The target was a DUF1398 family protein from Flavobacterium muglaense.

Target sequence: MFTLEQIKQAYDKVKTETDFTIYINELIALGIKGYDSMVADGRVVYYSNTDYEVSTDKKYDLLAIAPTANKERFIEYLVMHEGGQSDYFTFCEQAAQCGIYKWRIDITEMTCTYITKDGDALIIEKIN

Starting nanobody, numbered sequentially along the chain: EVQLVESGGGLVQAGGSLRLSCVASGITISGKSMAWYRQPPGNERDWVATILRRSPLEADSVKGRFTVSRDNAKNTLYLQMNSLEPEDTATYYCWDYDEGIWGQGTLVTVSS

The predicted pose of the binder on its target:
Amino acid sequence: MFTLEQIKQAYDKVKTETDFTIYINELIALGIKGYDSMVADGRVVYYSNTDYEVSTDKKYDLLAIAPTANKERFIEYLVMHEGGQSDYFTFCEQAAQCGIYKWRIDITEMTCTYITKDGDALIIEKIN
Amino acid sequence: EVQLVESGGGLVQAGGSLRLSCVASGITISGKSMAWYRQPPGNERDWVATILRRSPLEADSVKGRFTVSRDNAKNTLYLQMNSLEPEDTATYYCWDYDEGIWGQGTLVTVSS
Repeated sequence: MFTLEQIKQAYDKVKTETDFTIYINELIALGIKGYDSMVADGRVVYYSNTDYEVSTDKKYDLLAIAPTANKERFIEYLVMHEGGQSDYFTFCEQAAQCGIYKWRIDITEMTCTYITKDGDALIIEKIN
Repeated sequence: EVQLVESGGGLVQAGGSLRLSCVASGITISGKSMAWYRQPPGNERDWVATILRRSPLEADSVKGRFTVSRDNAKNTLYLQMNSLEPEDTATYYCWDYDEGIWGQGTLVTVSS
């Protein structure tokens, strides 16, 4: 059973964007299958190939998620964020405005999926 | 000077196919996010497709019919357009998110 402390230790080893693969390898060693980043409050929910999961605390005050997704606008914000033009909280605000409920890192598929409140996969991005 | 040059437009019958090219010079497009937009006659410019680094994404109106891709060796972005409809008639533009520049456009006319 992996713990939030073990995950924090793995995160602390990797402090740069270029070290994302190293972080993924640390999560694999803990038996983590993936994680969901919740846009509304910044919680991250880590899960395994069993029913076991663990969630972080909220990171910020609740953001209102727009009821209708705006795919084009979100892609613009995502490109800017990946280019280093926004910090994490700003990106979450922009994602919320565009109707993004969460994004899921799937370590088996090596994908990041941006998911709406209705559970629709709006964008699927390869992370390798 | 960074330039984007579109080509491959023309007149095609409904149901037909075309492949558009956008050749970049002055930048290397490998690993960059780039897009196709179109402007129908008398209308605003509409988003068509984006290659998000390596992941192709398409507007719902063209999904399943259009495919965006990139050839890094040729420094060229492509738009493969299949099952063309008269409503696809527009000038098609290449867009570079990083530089914030447009190409000059290539006209696609789809006849019934």

All structures and binding effects here are model predictions, and experiments might show otherwise.

## Candidate 1

The nanobody mutations R53→L, R54→H, E58→Q and Y97→Q sharply decreased predicted affinity. In CDR2, R53 had formed a salt bridge with target E82, R54 had hydrogen-bonded to the backbone of target N128, and the backbone of E58 had bonded to target K71. Y97, in CDR3, had rested against target V79. The candidate could not be placed reliably, leaving the cause open. The starting design remained the incumbent, the best so far.

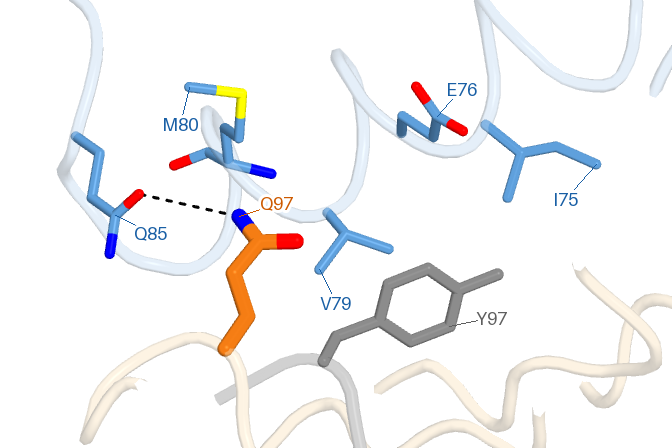
Y97→Q near target I75, E76 and V79, with the old side chain gray, the new one orange and target residues blue. Each close-up shows one of several predicted models, with close polar atoms joined by dashes; the text counts only contacts that most of the models share.

## Candidate 2

With R54→Y and G100→K, predicted affinity increased, and both were carried forward. Y54 only grazed target N128, giving up the arginine's hydrogen bond, while position 100 in CDR3 had no lasting contact before or after. Binder S55 newly leaned on target E125, but the contacts did not clearly explain the gain.

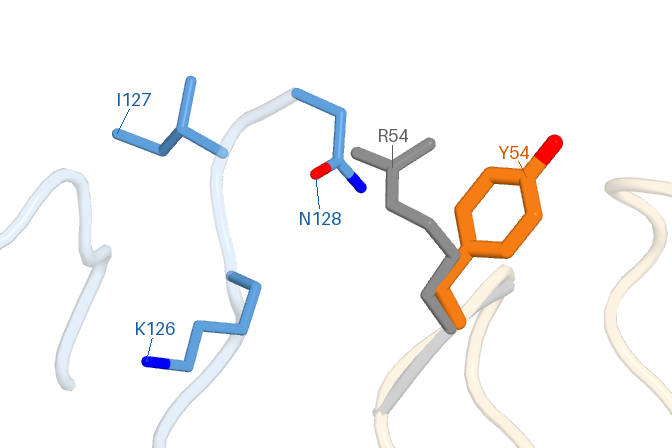
R54→Y beside target K126, I127 and N128.

## Candidate 3

Y54→R with S55→A brought a large decrease in predicted affinity. The restored arginine merely brushed target K126 and I127. Alanine still touched target E125 but lacked a hydroxyl, and the serine's hydrogen bond to the target K126 backbone disappeared. In this version of the loop, that bond may have been a useful anchor.

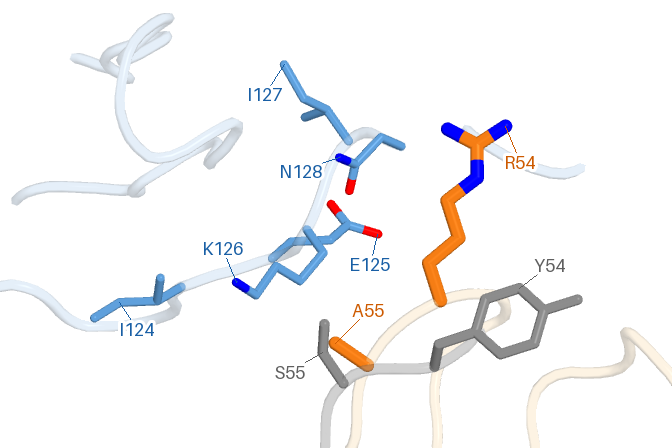
S55→A and Y54→R along target I124 to N128.

## Candidate 4

Predicted affinity decreased steeply with L52→I and S55→G. L52 had lain against target L78 and E125, whereas isoleucine, which branches nearer the backbone, made only glancing contacts. Glycine lost the serine's hold on target E125 and K126. CDR2 thus seemed to loosen at two points.

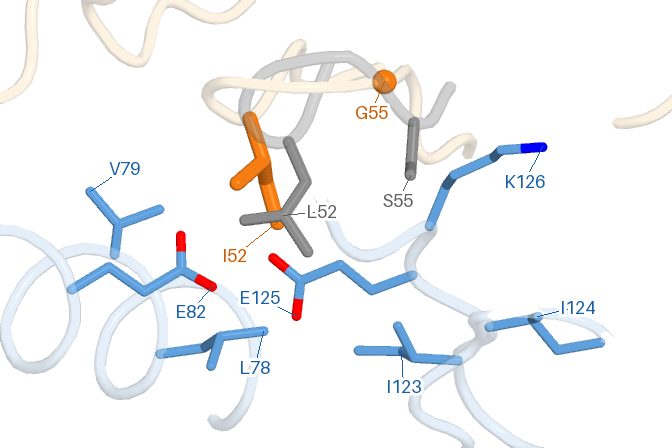
L52→I and S55→G near target L78, V79, E125 and K126.

## Candidate 5

The pair T50→D and Y97→G greatly decreased predicted affinity. Binder T50 and Y97 had covered I75 and V79, neighbors on one face of a target helix. No dependable pose emerged, but putting a carboxylate by one hydrophobic residue and removing the ring from the other were both plausible liabilities.

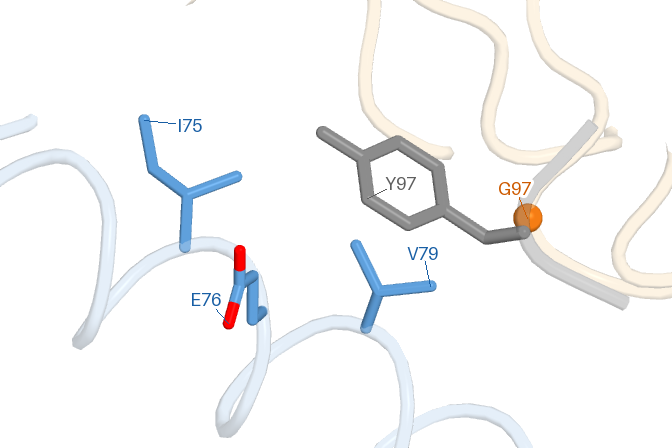
Y97→G near target I75, E76 and V79, with the variant laid onto the earlier pose.

## Candidate 6

L52→G and S55→Y produced a large decrease in predicted affinity. The new contacts were unknown because the binder's position was uncertain. Glycine removed the side chain that had met target L78 and E125, and tyrosine may have been too bulky for the serine's place beside the target strand.

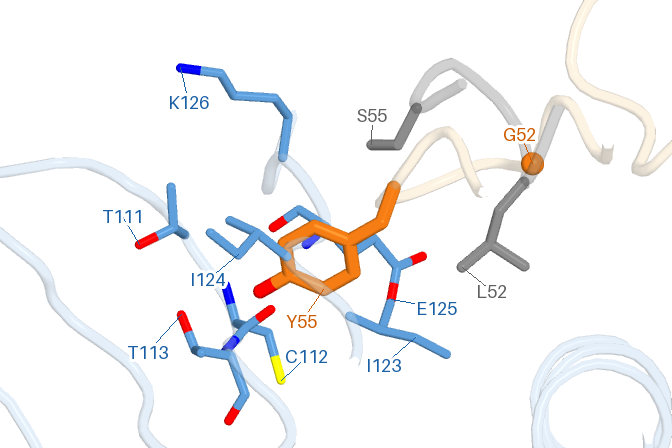
S55→Y and L52→G near target I123 to K126, with the variant superposed on the earlier pose.

## Candidate 7

Combining R53→P, Y54→R, P56→E and E99→T increased predicted affinity, making this the incumbent. The pose shifted, and binder R54 and E56 formed backbone-to-backbone hydrogen bonds with target N128 and K126, respectively. Proline has no amide hydrogen and restricts the main chain, so moving it from 56 to 53 may have enabled this pairing.

P53 gave up contact with target E82, and position 99 stayed clear of the target. Binder S55 gained a hydrogen bond to target E125, and L52 moved from target L78 to V79 and E82. Binder Y37 lost its bond to target E72, and T50 left I75. No single mutation could be credited.

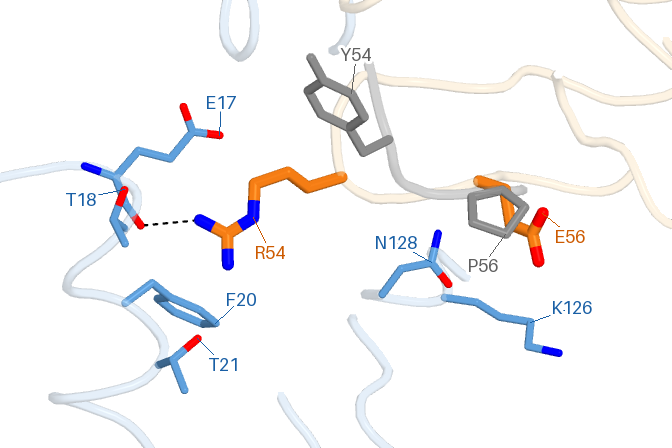
Y54→R and P56→E near target K126 and N128, with the old binder laid onto the new pose.

## Candidate 8

Predicted affinity increased with S55→A and L57→V, and both entered the incumbent. A55 stayed against target E125 without the serine's hydrogen bond. L57 had touched target I75, L78, I123 and E125; the shorter valine met K71, I75 and I123, still bridging helix and strand.

The pose shifted again, restoring the bond from binder Y37 to target E72 and the contact of T50 with I75. R54 changed its backbone partner from target N128 to K126, and L52 eased away from V79 and E82. Smaller side chains may have let the binder settle against the helix. Since A55 and R54 had fared poorly together in candidate 3, their value apparently depended on the surrounding loop.

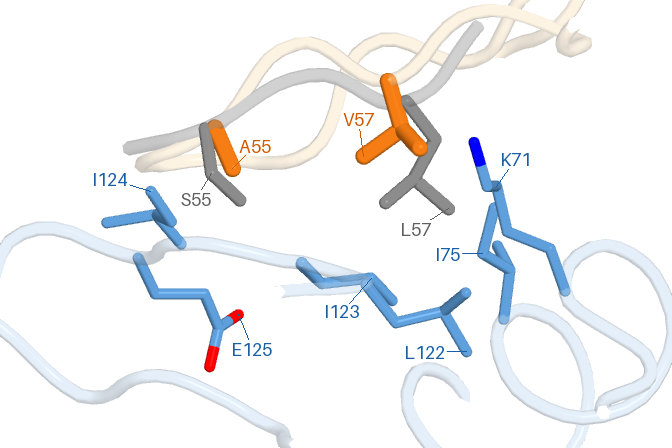
L57→V and S55→A near target K71, I75, I123 and E125, with the old binder laid onto the new pose.

## Candidate 9

A55→M and Y97→V sharply decreased predicted affinity. No reliable complex was obtained. Methionine may have crowded the alanine's spot against target E125, while valine, though hydrophobic, may have been too short to replace the tyrosine on target V79.

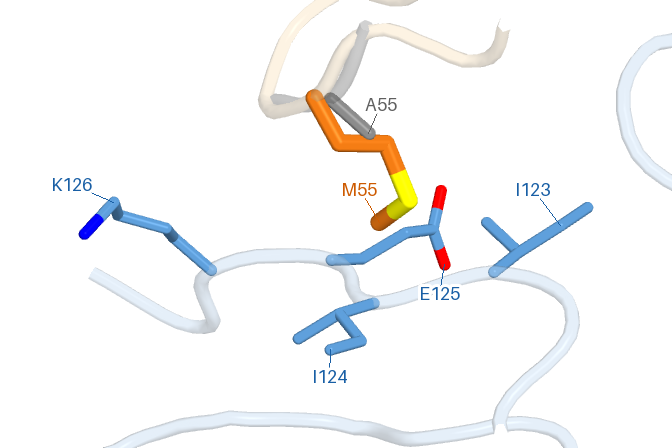
A55→M beside target I123 to K126, with the variant laid onto the earlier pose.

## Candidate 10

A large decrease in predicted affinity followed S33→A and V57→F. Position 33, in CDR1, kept its contact with target V79. F57 retained target I75 and I123 but exchanged K71 for E125. The ring may have fitted less well than valine between helix and strand, although its effect was not isolated.

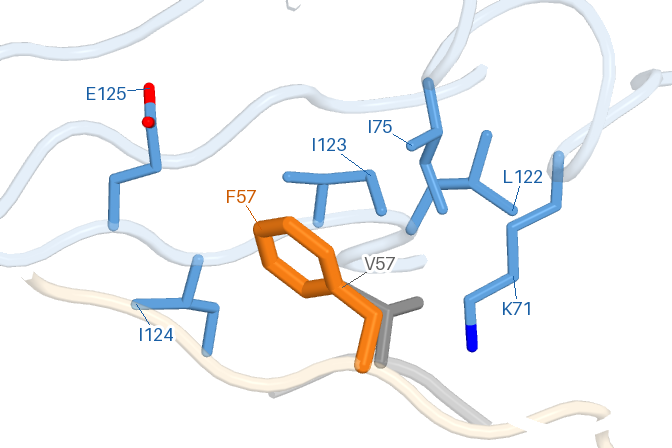
V57→F among target K71, I75, I123 and E125.

## Candidate 11

With R54→I and E58→D, predicted affinity decreased greatly. I54 scarcely reached target K126, losing both the arginine's packing and its backbone hydrogen bond. D58 preserved the backbone bond to target K71, and binder L52 gained contact with target E125. The visible loss therefore lay at 54, where a branched side chain may have disturbed the pairing.

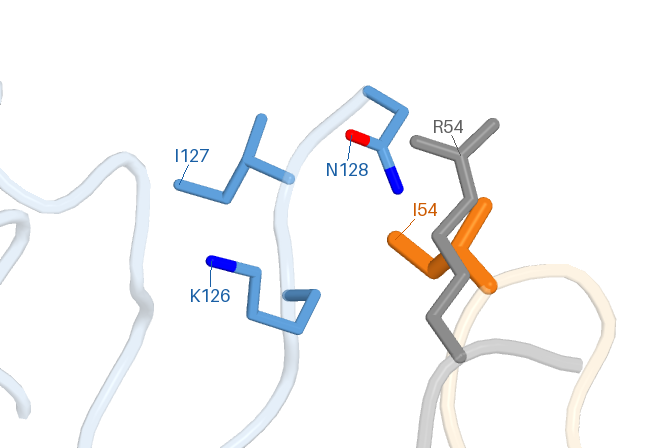
R54→I beside target K126, I127 and N128.

## Candidate 12

S33→G and R54→H decreased predicted affinity. Histidine kept the backbone bond and packing with target K126, and also touched and hydrogen-bonded to N128. Glycine, however, lost the serine's contact with target V79. That loss, added flexibility in CDR1 or the missing arginine charge could have outweighed the new bond.

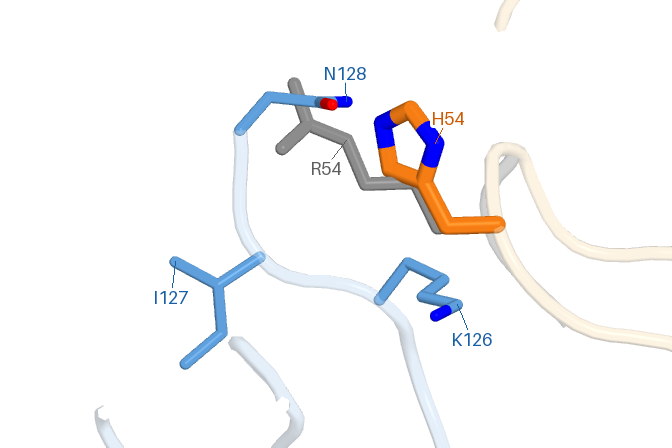
R54→H beside target K126, I127 and N128.

## Candidate 13

The mutations S33→Y, T50→F, V57→Y and Y97→F steeply decreased predicted affinity. The binder took a different pose, with Y33 leaving target V79 for E82 and G83. F50 spread from target I75 onto E76 and V79, and F97 added M80 to its V79 contact. Y57 left target K71 and I123, touching I75 and V79 and hydrogen-bonding to E125. Three rings in place of small side chains probably prevented the earlier fit.

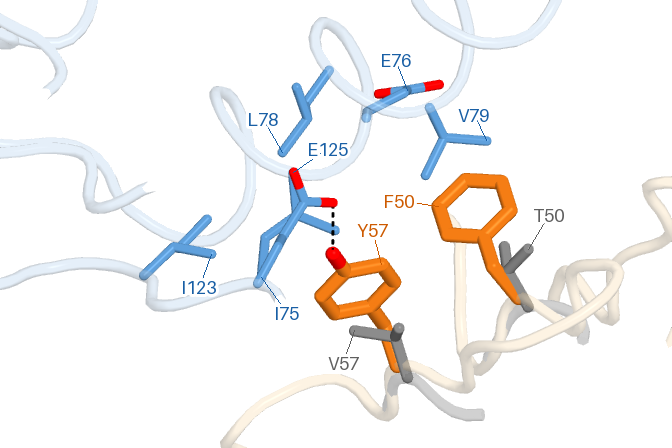
V57→Y and T50→F near target I75, V79 and E125, with the old binder laid onto the new pose.

## Candidate 14

Predicted affinity decreased with T50→V and L52→T. V50 still met target I75, but T52 only grazed V79, where leucine had lightly touched both helix and strand. Binder R54 gained a salt bridge to target E82 and contact with E125. These apparently failed to offset other changes: binder Y37 lost its bond to target E72, V57 left I75, and binder K63 approached the like-charged target K71.

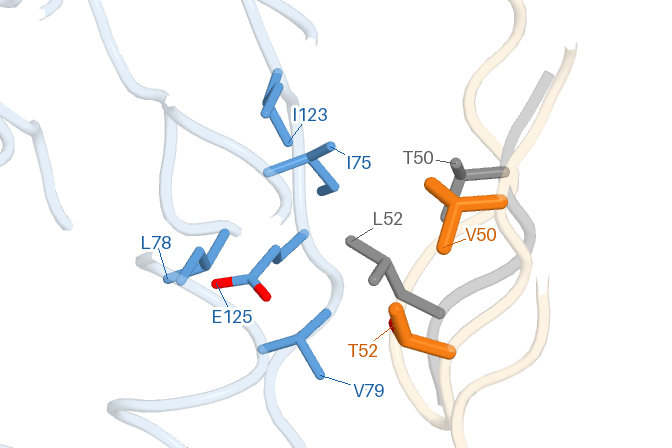
L52→T and T50→V near target I75, L78 and V79.

## Candidate 15

T50→I together with Y97→W decreased predicted affinity. Both retained their target partners, I75 and V79, and W97 added a hydrogen bond to E76. As the pose shifted, binder L52 reached target V79, and R54 and E56 made backbone bonds to N128 and K126. However, binder S33, Y37 and W47 lost contacts with target V79, E72 and K71, respectively. The added bulk seemed to trade away part of the grip on the helix.

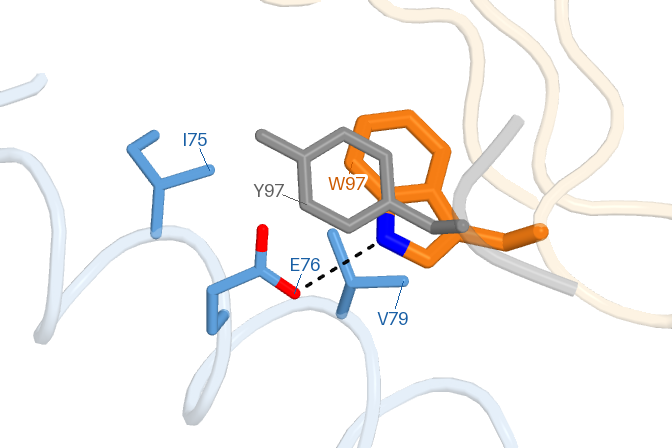
Y97→W near target I75, E76 and V79.

## Candidate 16

The result of L52→I and Y97→K was a large decrease in predicted affinity. I52 made firmer contact with target V79 than leucine had, and binder R54 gained target E125. K97, though, had no stable contact, suggesting that a flexible, charged chain was a poor substitute for the ring on V79.

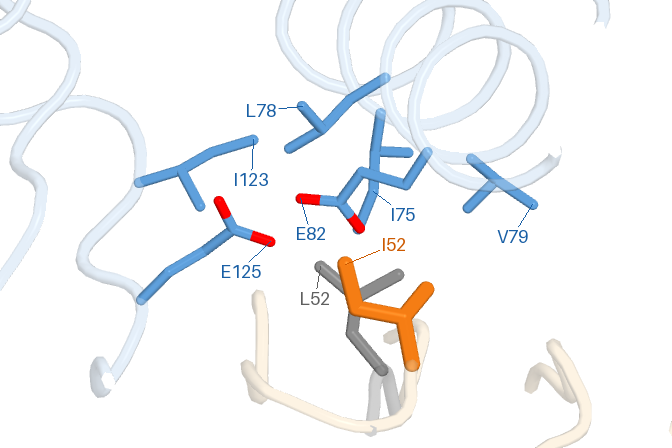
L52→I near target L78, V79 and E125.

## Candidate 17

S33→D and A55→M sharply decreased predicted affinity. D33 still touched target V79, but placed a charge against a hydrocarbon side chain. M55 reached target I123 as well as E125, while binder W47 lost target I75. The longer side chain may have propped the binder away from the helix.

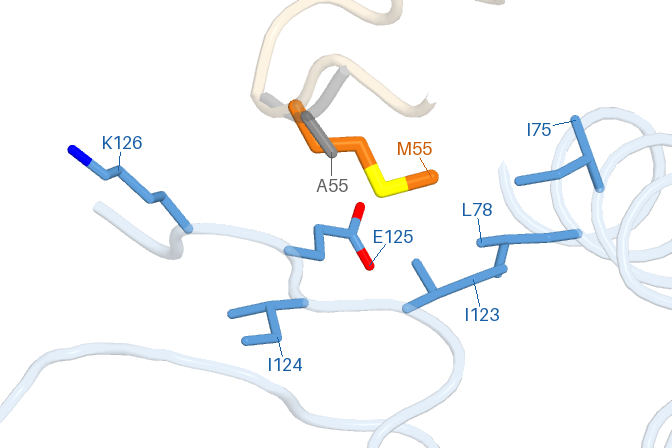
A55→M near target I75, I123 and E125.

## Candidate 18

With S30→E, S33→A, M34→L and A55→S, predicted affinity decreased. CDR1 positions 30 and 34 had no lasting target contact in either form, and A33 stayed on target V79. S55 kept target E125 and added a hydrogen bond to the I124 backbone. The contacts did not account for the decrease.

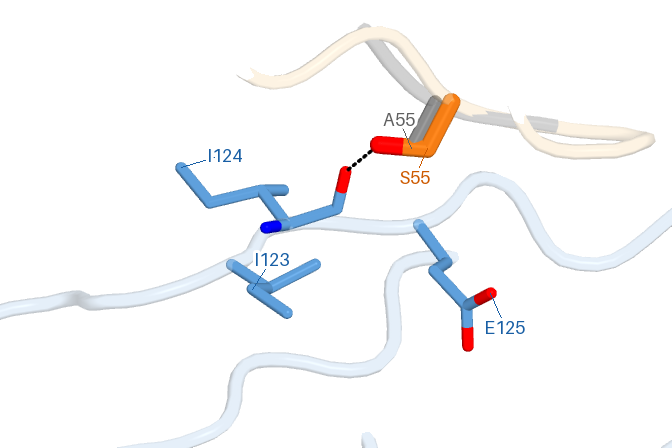
A55→S beside target I123, I124 and E125.

## Candidate 19

E58→Q and Y97→D greatly decreased predicted affinity. Q58 kept the backbone bond to target K71, but D97 hardly touched target V79. Binder K63 also came close to target K71, a potential repulsion. A short carboxylate probably suited the hydrophobic patch poorly, especially with acidic target E76 nearby.

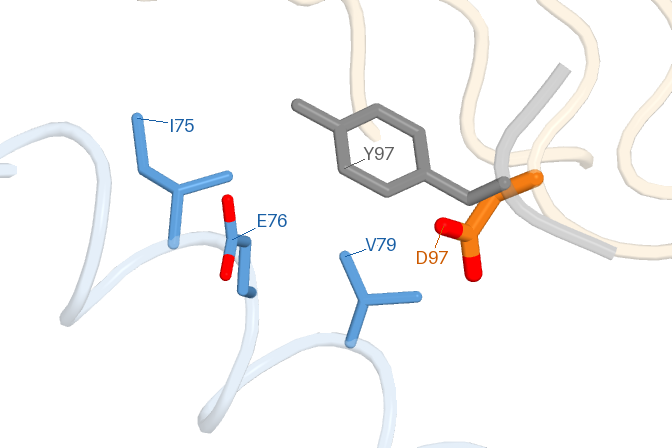
Y97→D near target I75, E76 and V79.

## What the predictions favored

Candidate 8 was the best design overall, with a confidently modelled interface and a large increase in predicted affinity over the start. It carried R53→P, S55→A, P56→E, L57→V, E99→T and G100→K, with position 54 back at arginine.

Final sequence: EVQLVESGGGLVQAGGSLRLSCVASGITISGKSMAWYRQPPGNERDWVATILPRAEVEADSVKGRFTVSRDNAKNTLYLQMNSLEPEDTATYYCWDYDTKIWGQGTLVTVSS

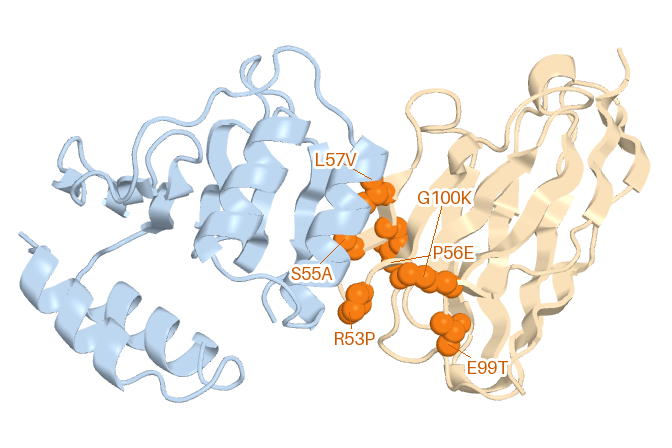
The final complex, with the target pale blue, the binder pale orange and side chains that differ from the start as orange spheres.

The predictions favored a binder that covered the target helix from K71 to V79 while pairing with the strand at I123 to K126. Target I75 was met by binder W47, T50 and V57, and target V79 by small S33 and aromatic Y97. At the helix's charged end, the framework supplied W47 against target K71 and E72, a hydrogen bond from Y37 to E72 and a salt bridge from D60 to K71. The backbone of binder E58 also bonded to K71.

Along the strand, the preferred arrangement had compact, nonpolar V57 on target I123, small A55 on E125 and R54 pairing through its backbone with K126, in a loop with proline at 53 rather than 56.

Because mutations always came in groups, the cautions remained inferences. The predictions disfavored bulky residues at binder positions 33, 50, 55 and 57, charges against target I75 or V79, and replacement of binder L52 or Y97. Extra hydrogen bonds did not ensure higher predicted affinity, particularly when contacts with the helix were lost.